Mutating a nanobody against a MoaD/ThiS family protein

A lysine on a helix stands out in this binding site, which otherwise offers several acidic side chains and the edge of a beta strand. The target is a MoaD/ThiS family protein from Candidatus Bathyarchaeota, and the binder is a nanobody. All the structures and binding effects described here are predicted by computation, and none has been measured.

Target sequence: MKMTISVKLVGAFRHFSGTEELELDSKVPTSVDALINELVKKVPEIEQSLIDRQLENPRPNALILVNGIEIGVLDGMETKIKDGDEIVLVPVVHGG

Starting nanobody: EVQLVESGGGLVQPGGSLRLSCAASGFTSSLKEMGWFRQAPGQEREFVALIVVGNGNTDYSDSAKGRFTISRDNAKNTVYLQMNSLKPEDTGVYFCAARKIITTSYRAEKLDYWGQGTQVTVSS

Here is the predicted structure of the unmutated complex.
């Protein structure tokens, strides 16, 4: 069984990756965390702005939306992803 | 529309080298990835290498890692495959391929455009 997940990159993520959109192929049910790991493999230049390496456990430096809903309202990084879902990554801006 | 034209194939002895070229023409601004697949007689078309046009990031199959290098000339919309330390197992038709979206898939059906292929034969 093939799963296709659409990922939209906004702001700095679009700039560093060179694309505003990509597709992730998966044959099994997956989570936001697993999809982030696959994304970093394909476009490694976004890893530094996406994951805070200063912490013992990685966490995204991004607002992550699943079908328009921020994952903090869902199950966070464990949020399950279905075939046809759309993920949007928006950079977190410090300050203000 | 996009056209892809390969060149550089030929006959080479084991351990030798070849450099394949793929010139893209037409609406090339739509292309996000370009690369190479190959097909041995009686086998399915298999992934060899891909390059992301925008950032130059490269991916290789396990059989190509360490021996093949994909590169791109942005000014000429041309992709190259430098093949070193060639083995008889590398024999096949090498196809240039391109697609309009970035994806983690290496399946041939996820490519939008294909060249006609160039024969590479590694034999003593």
């Amino acid at each position: 069984m093939k799963m296709t997940i659409s990922v939209k990159l906004v702001g700095a993520f679009r700039h560093f990756s060179g694309t505003e959109e990509l597709e992730l192929d998966s044959k099994v049910p997956t989570s936001v965390d697993a999809l982030i790991n696959e994304l970093v493999k394909k476009v490694p230049e976004i890893e530094q702005s996406l994951i805070d390496r200063q912490l013992e456990n990685p966490r995204p430096n991004a607002l992550i939306l699943v079908n328009g809903i921020e994952i903090g309202v869902l199950d966070g990084m464990e949020t399950k992803i279905k075939d046809g879902d759309e993920i949007v990554l928006v950079p977190v801006v410090h300050g203000g | 529309e996009v056209q892809l034209v390969e060149s550089g194939g030929g006959l080479v002895q084991p351990g030798g080298s070849l450099r394949l070229s793929c010139a893209a023409s037409g609406f090339t601004s739509s292309l996000k990835e370009m690369g190479w697949f190959r097909q041995a007689p009686g086998q399915e078309r298999e992934f060899v290498a891909l390059i992301v046009v925008g950032n130059g990031n490269t991916d290789y199959s396990d059989s190509a890692k360490g021996r093949f290098t994909i590169s791109r000339d942005n000014a000429k919309n041309t992709v190259y495959l430098q093949m070193n330390s060639l083995k008889p197992e590398d024999t096949g038709v090498y196809f240039c391929a391109a697609r309009k979206i970035i994806t983690t898939s290496y399946r041939a059906e996820k490519l939008d455009y294909w060249g006609q292929g160039t024969q590479v034969t590694v034999s003593s």

Numbering runs sequentially along each chain and follows no antibody scheme. The lysine is target Lys42, which at the start forms salt bridges with binder Glu33 and Asp59. The binder's CDR3 loop lies along the target strand from Leu22 to Asp25, while CDR2 reaches target Ser17, Pro44 and Glu45. Each trial makes one mutation in the parent, the best design so far, and is judged against it.

What does G54R do in CDR2? It brings a predicted gain and is carried forward. Glycine has no lasting contact with the target, whereas arginine hydrogen bonds to the backbone of target His15 and Phe16 and rests against Ser17 and Gly18. A long side chain tipped with hydrogen bond donors probably helps by reaching carbonyls that glycine cannot.

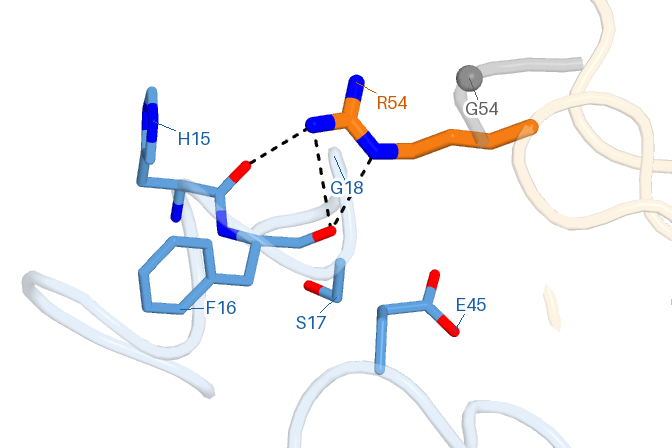
G54R near target His15, Phe16, Ser17 and Gly18, with the old side chain gray, the new one orange and target residues blue. These views use one predicted model apiece and draw its polar contacts as dashes; only those that persist from model to model count as bonds in the text.

How does T103R fare in CDR3? This is a predicted gain, and it becomes the parent. Threonine hydrogen bonds to the backbone of target Glu23. Arginine instead forms a salt bridge with that residue, while its own backbone still bonds to target Lys42. The new charge pair seems to outweigh what goes missing, including the salt bridges from binder Asp59 to Lys42 and from binder Lys110 to Glu23.

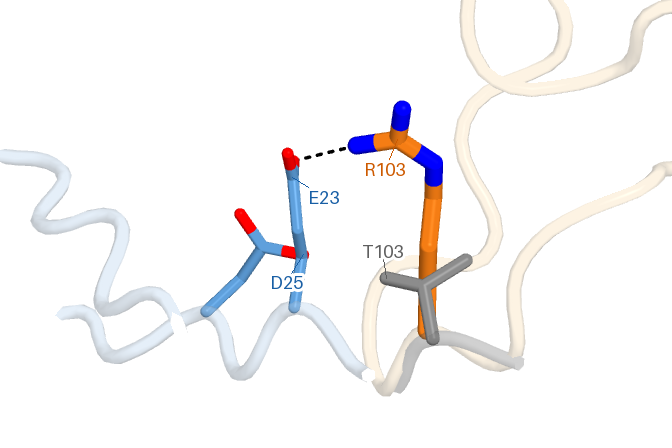
T103R beside target Glu23 and Asp25.

What follows from T104N, one residue along? A predicted gain results, so Asn104 stays. Like threonine, it touches target Leu24 and hydrogen bonds to the backbone of Asp25. It gives up a backbone pairing with target Glu23 but adds contact with Lys42 and a hydrogen bond to Glu38. The amide thus links the target's strand and helix, which may explain the benefit, although binder Arg54 loses a bond to the target Ser17 backbone.

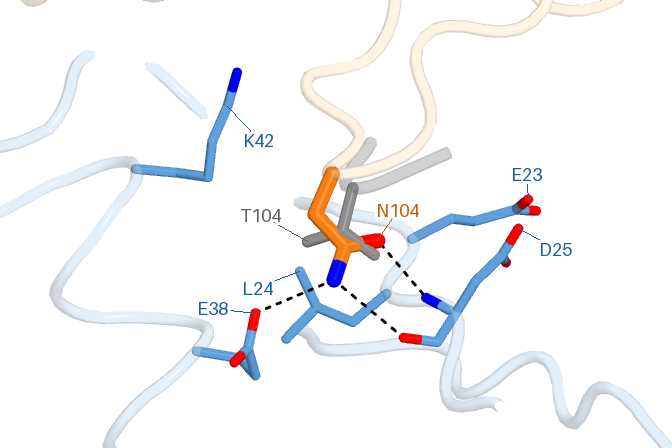
T104N among target Glu23, Leu24, Asp25, Glu38 and Lys42.

Does S105R suit the part of CDR3 beside target Asp25? The result is a predicted loss, and serine remains. Serine only grazes Asp25, and arginine lies against it without forming a salt bridge. The contacts do not explain the loss, but they show that nearby opposite charges need not pair.

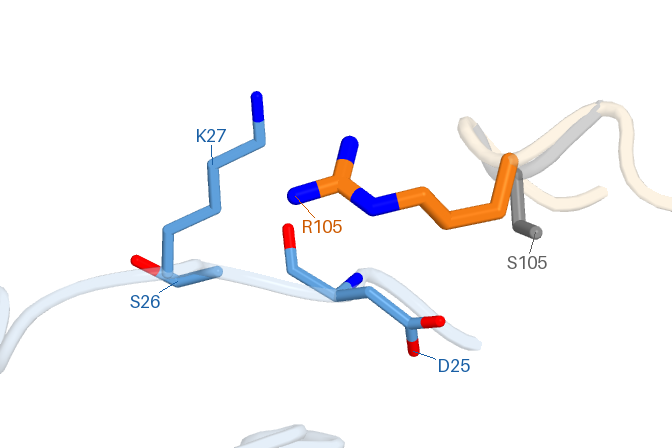
S105R with target Asp25, Ser26 and Lys27.

What happens when R103A shortens the side chain facing target Glu23? There is a predicted loss, so the parent stands. Alanine still touches Glu23 and keeps the backbone bond to target Lys42, but cannot form the salt bridge. Binder Lys110 and the Asn104 backbone both pick up bonds to Glu23, apparently without making up for the arginine.

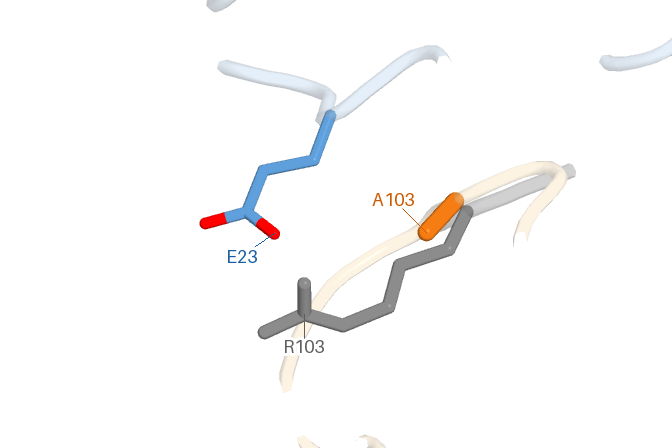
R103A next to target Glu23.

And if R103D reverses the charge there? The predicted loss is large, and Arg103 is kept. Aspartate retains the backbone bond to target Lys42, but replaces the salt bridge with a negative charge near target Glu23 and Asp25. Binder Tyr106 also loses its hydrogen bond to Lys42. Repulsion is the likely reason that this costs more than alanine does.

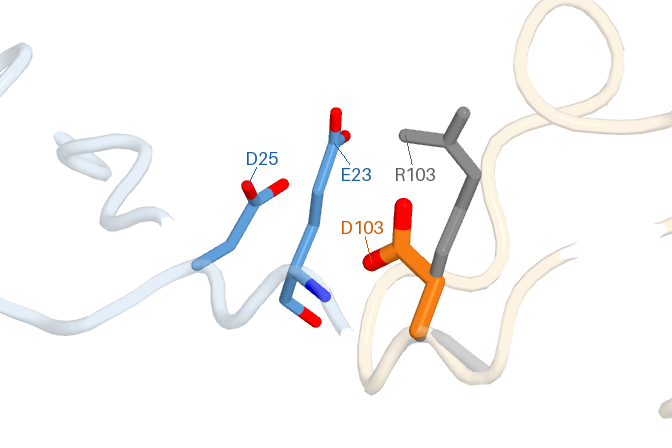
R103D alongside target Glu23 and Asp25.

How does the design respond to N104A? It shows a large predicted loss, and the mutation is dropped. The variant cannot be placed on the target with confidence, so its contacts are unknown. A methyl group cannot supply asparagine's hydrogen bonds to target Glu38 and the Asp25 backbone, which is a plausible cause.

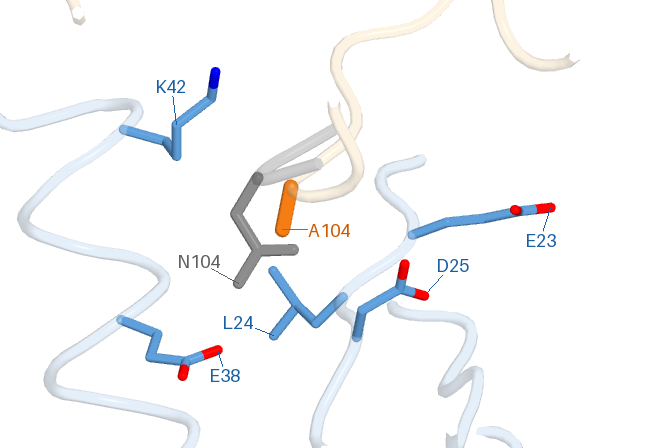
N104A with target Leu24, Asp25, Glu38 and Lys42.

Can the same position use an aromatic ring, as in N104Y? A large predicted loss leaves the parent in place. No reliable binding arrangement emerges here either. Tyrosine can hydrogen bond, but its hydroxyl sits at the far end of a rigid ring, probably too far out to stand in for the short amide.

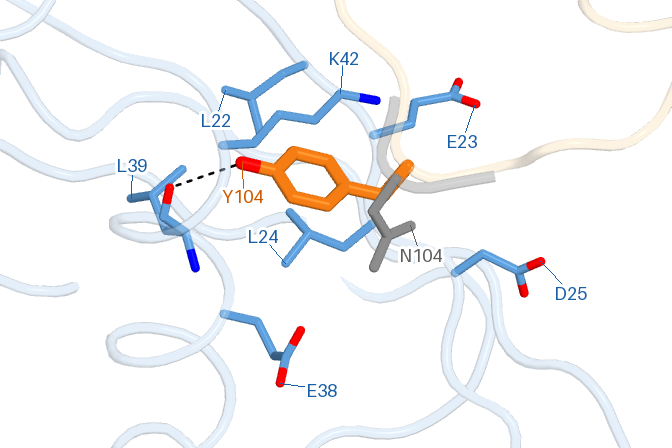
N104Y amid target Leu24, Asp25, Glu38, Leu39 and Lys42.

What about N104F, the ring without the hydroxyl? It too is set aside with a large predicted loss. Phenylalanine nestles against target Leu24, Glu38, Leu39 and Lys42, and its backbone pairs with Glu23. However, the hydrogen bonds to Asp25 and Glu38 vanish, as does the one from binder Tyr106 to Lys42. Broader contact seems a poor exchange for those polar links.

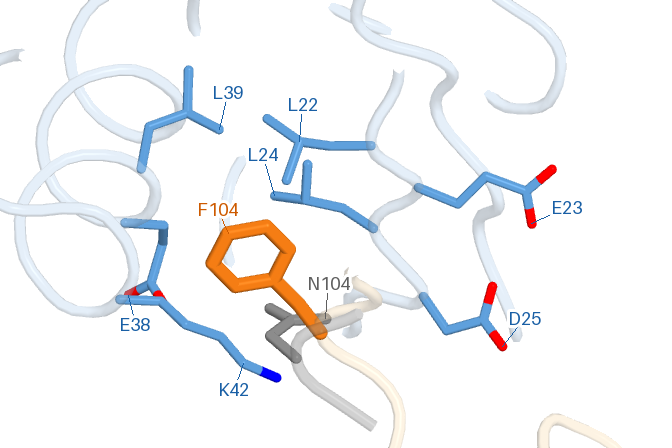
N104F among target Glu23, Leu24, Glu38, Leu39 and Lys42.

What is the effect of R107H, further along CDR3? Predicted binding is about unchanged, and the parent keeps arginine. Arg107 sits near the like charge of target Lys2, while the mostly neutral histidine just brushes that residue. Any repulsion relieved may be too weak to matter.

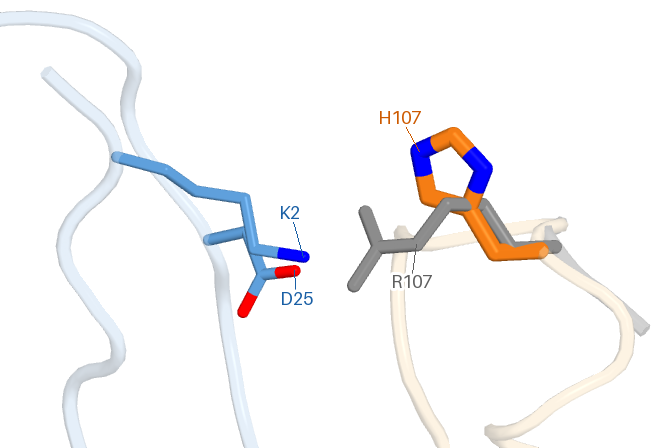
R107H near target Lys2 and Asp25.

How does E33R play out in CDR1? It causes a large predicted loss and is discarded. Glutamate forms a salt bridge with target Lys42, whereas the arginine variant has no dependable modelled position on the target. Binder Arg99 is already close to Lys42, so swapping the acid for another positive charge probably turns attraction into repulsion.

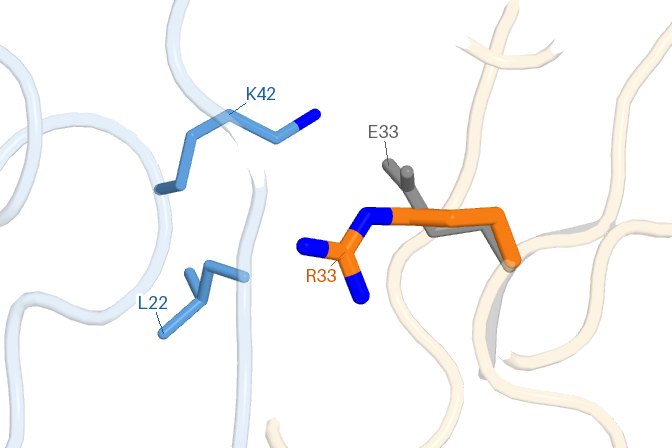
E33R laid onto the parent's pose, with target Leu22 and Lys42.

What does N55Y change for CDR2? The outcome is a predicted loss, so Asn55 remains. Asparagine hydrogen bonds to target Glu45 and the Lys42 backbone. Tyrosine bonds to the target Phe16 backbone instead and spreads over Ser17, Val43, Pro44 and Glu45, while binder Ile101 and Asn104 lose touch with target Glu21 and Lys42, respectively. Either the exchanged hydrogen bonds or the disturbance to CDR3 could be responsible.

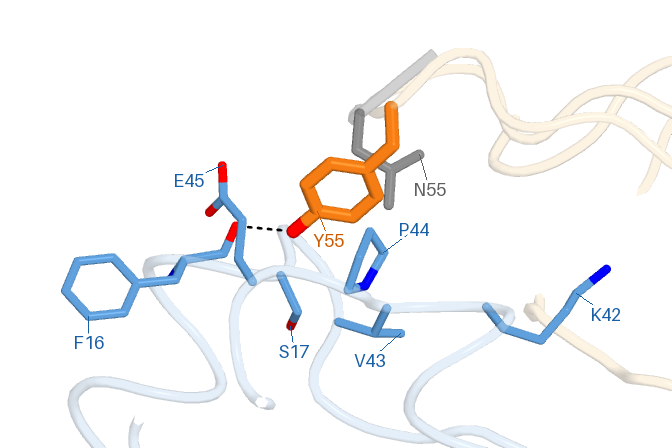
N55Y with target Phe16, Ser17, Lys42, Val43, Pro44 and Glu45.

Does the extra carbon of V52I matter in CDR2? The prediction is essentially level, and valine stays. Valine hardly reaches target Lys42, isoleucine settles against it, and binder Asn57 gains a hydrogen bond to its backbone. The contacts leave unexplained why these additions bring no benefit.

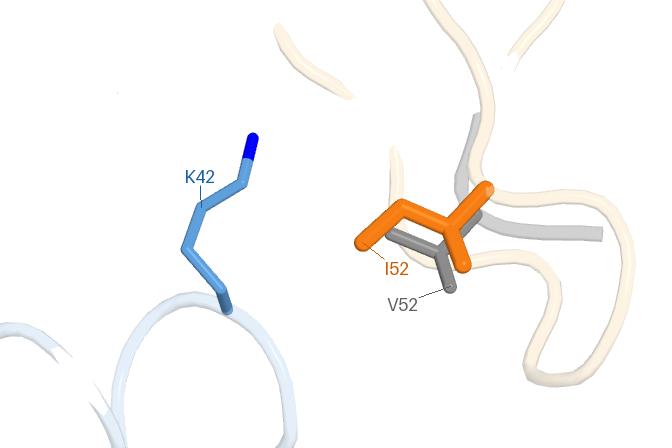
V52I beside target Lys42.

What comes of N57V in the same loop? A predicted gain makes this variant the parent. Asparagine's hydrogen bond to the target Lys41 backbone gives way to contact between valine and target Pro44, and binder Asn104 slips out of contact with Lys42. Proline's ring offers a nonpolar surface, which likely suits a small hydrophobic neighbour that is easier to remove from water than an amide.

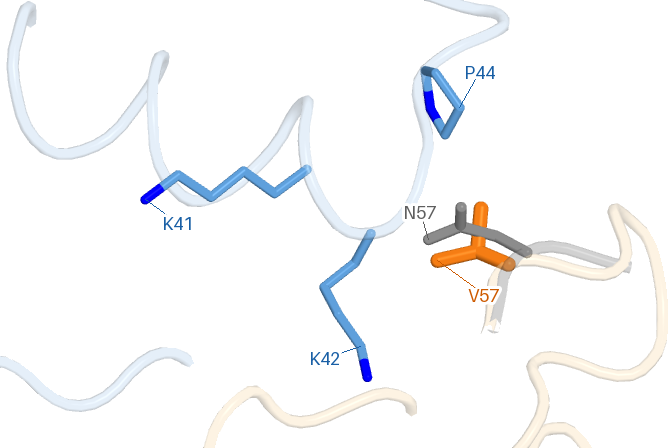
N57V near target Lys41, Lys42 and Pro44.

How does a flexible side chain do in CDR3, with N104M? It gives a large predicted loss, and asparagine is retained. Methionine touches target Leu22, Glu23, Leu24, Glu38 and Leu39, and the loop gains backbone pairing with Glu23. The hydrogen bonds to Asp25 and Glu38 disappear, though, and binder Arg54 loses its hold on target His15 and Gly18. Since a flexible chain fares like the rings, missing polar bonds look a better explanation than rigidity.

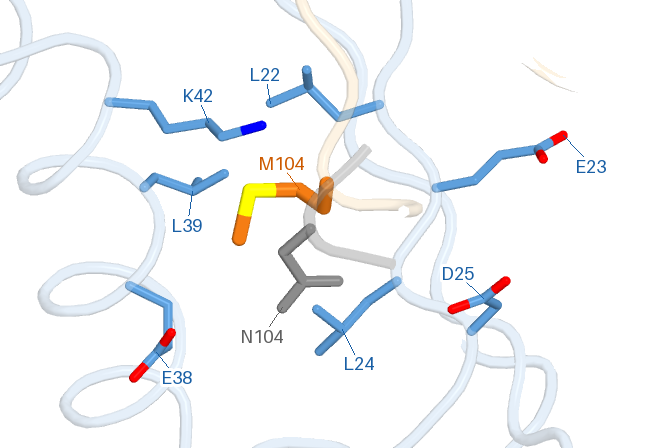
N104M amid target Leu22, Glu23, Leu24, Asp25, Glu38 and Leu39.

Where does Y106Q in CDR3 leave the design? There is no appreciable predicted gain or loss, so tyrosine is kept. Tyr106 hydrogen bonds to target Lys42, and glutamine makes no persistent target contact. That bond appears dispensable, which suggests that its disappearance is not the main cost of R103D or N104F.

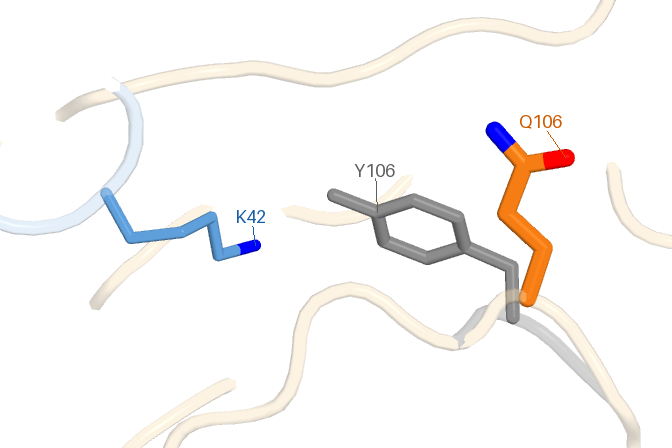
Y106Q with target Lys42.

What does R103Y do opposite target Glu23? It leads to a predicted loss and is not adopted. Tyrosine preserves the contact with Glu23 and the backbone bond to target Lys42, but lacks the salt bridge. Binder Arg107 gains contact with target Lys2 and a salt bridge to Asp25, yet, as with alanine, a charge pair elsewhere does not seem to compensate.

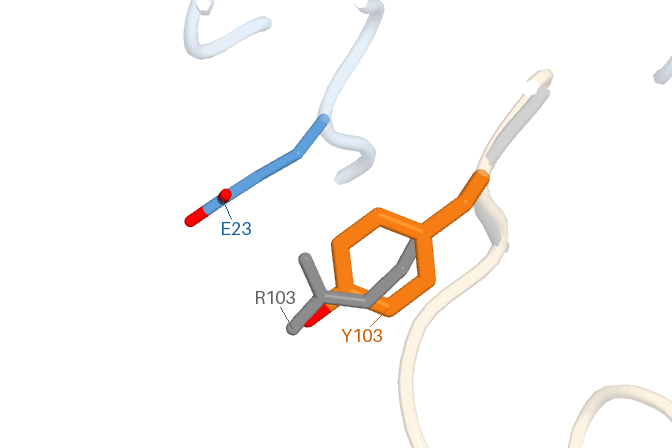
R103Y next to target Glu23.

How does I102F fare in CDR3? The predicted loss is large, and isoleucine stays. Both residues lie against target Thr19 and Leu22 and pair with the Glu23 backbone, but only isoleucine also touches Lys42. That difference alone hardly explains the size of the loss, and the flat ring may simply fit this space poorly.

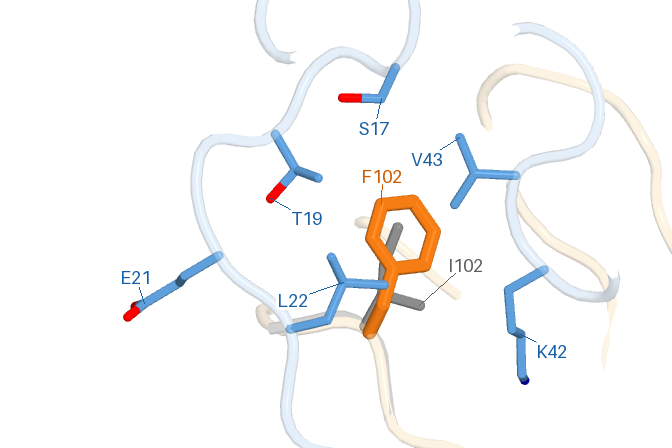
I102F among target Thr19, Leu22, Lys42 and Val43.

The best design overall carries G54R, N57V, T103R and T104N, which together give a large predicted gain over the start and a confidently modelled interface.

Final nanobody: EVQLVESGGGLVQPGGSLRLSCAASGFTSSLKEMGWFRQAPGQEREFVALIVVRNGVTDYSDSAKGRFTISRDNAKNTVYLQMNSLKPEDTGVYFCAARKIIRNSYRAEKLDYWGQGTQVTVSS

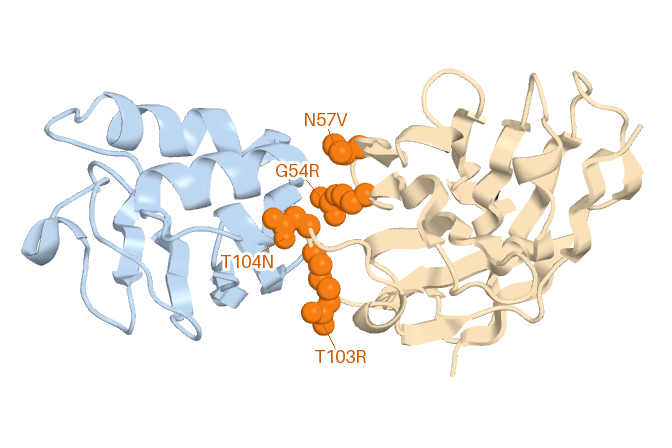
The whole final complex, with the target pale blue, the binder pale orange and the side chains that differ from the start as orange spheres.

The predictions favor a binder that lays CDR3 along the target's strand with a particular side chain at each step. Position 102 prefers branched isoleucine to phenylalanine against target Thr19, Leu22 and Lys42. Position 103 does best with a positive charge paired to target Glu23, and position 104 with a short amide that bonds to both target Glu38 and the Asp25 backbone. The changes tried at binder positions 52, 106 and 107 matter little.

Around that core, the predictions favor an acid at binder position 33 for target Lys42, a long hydrogen bond donor at 54 for the backbone near His15, a small polar residue at 55 for Glu45, and a small hydrophobic one at 57 for Pro44. They disfavor reversing the charge at 33 or 103, placing arginine at 105, and trading the hydrogen bonds of Asn55 or Asn104 for bulk, even when the larger side chain touches more of the target.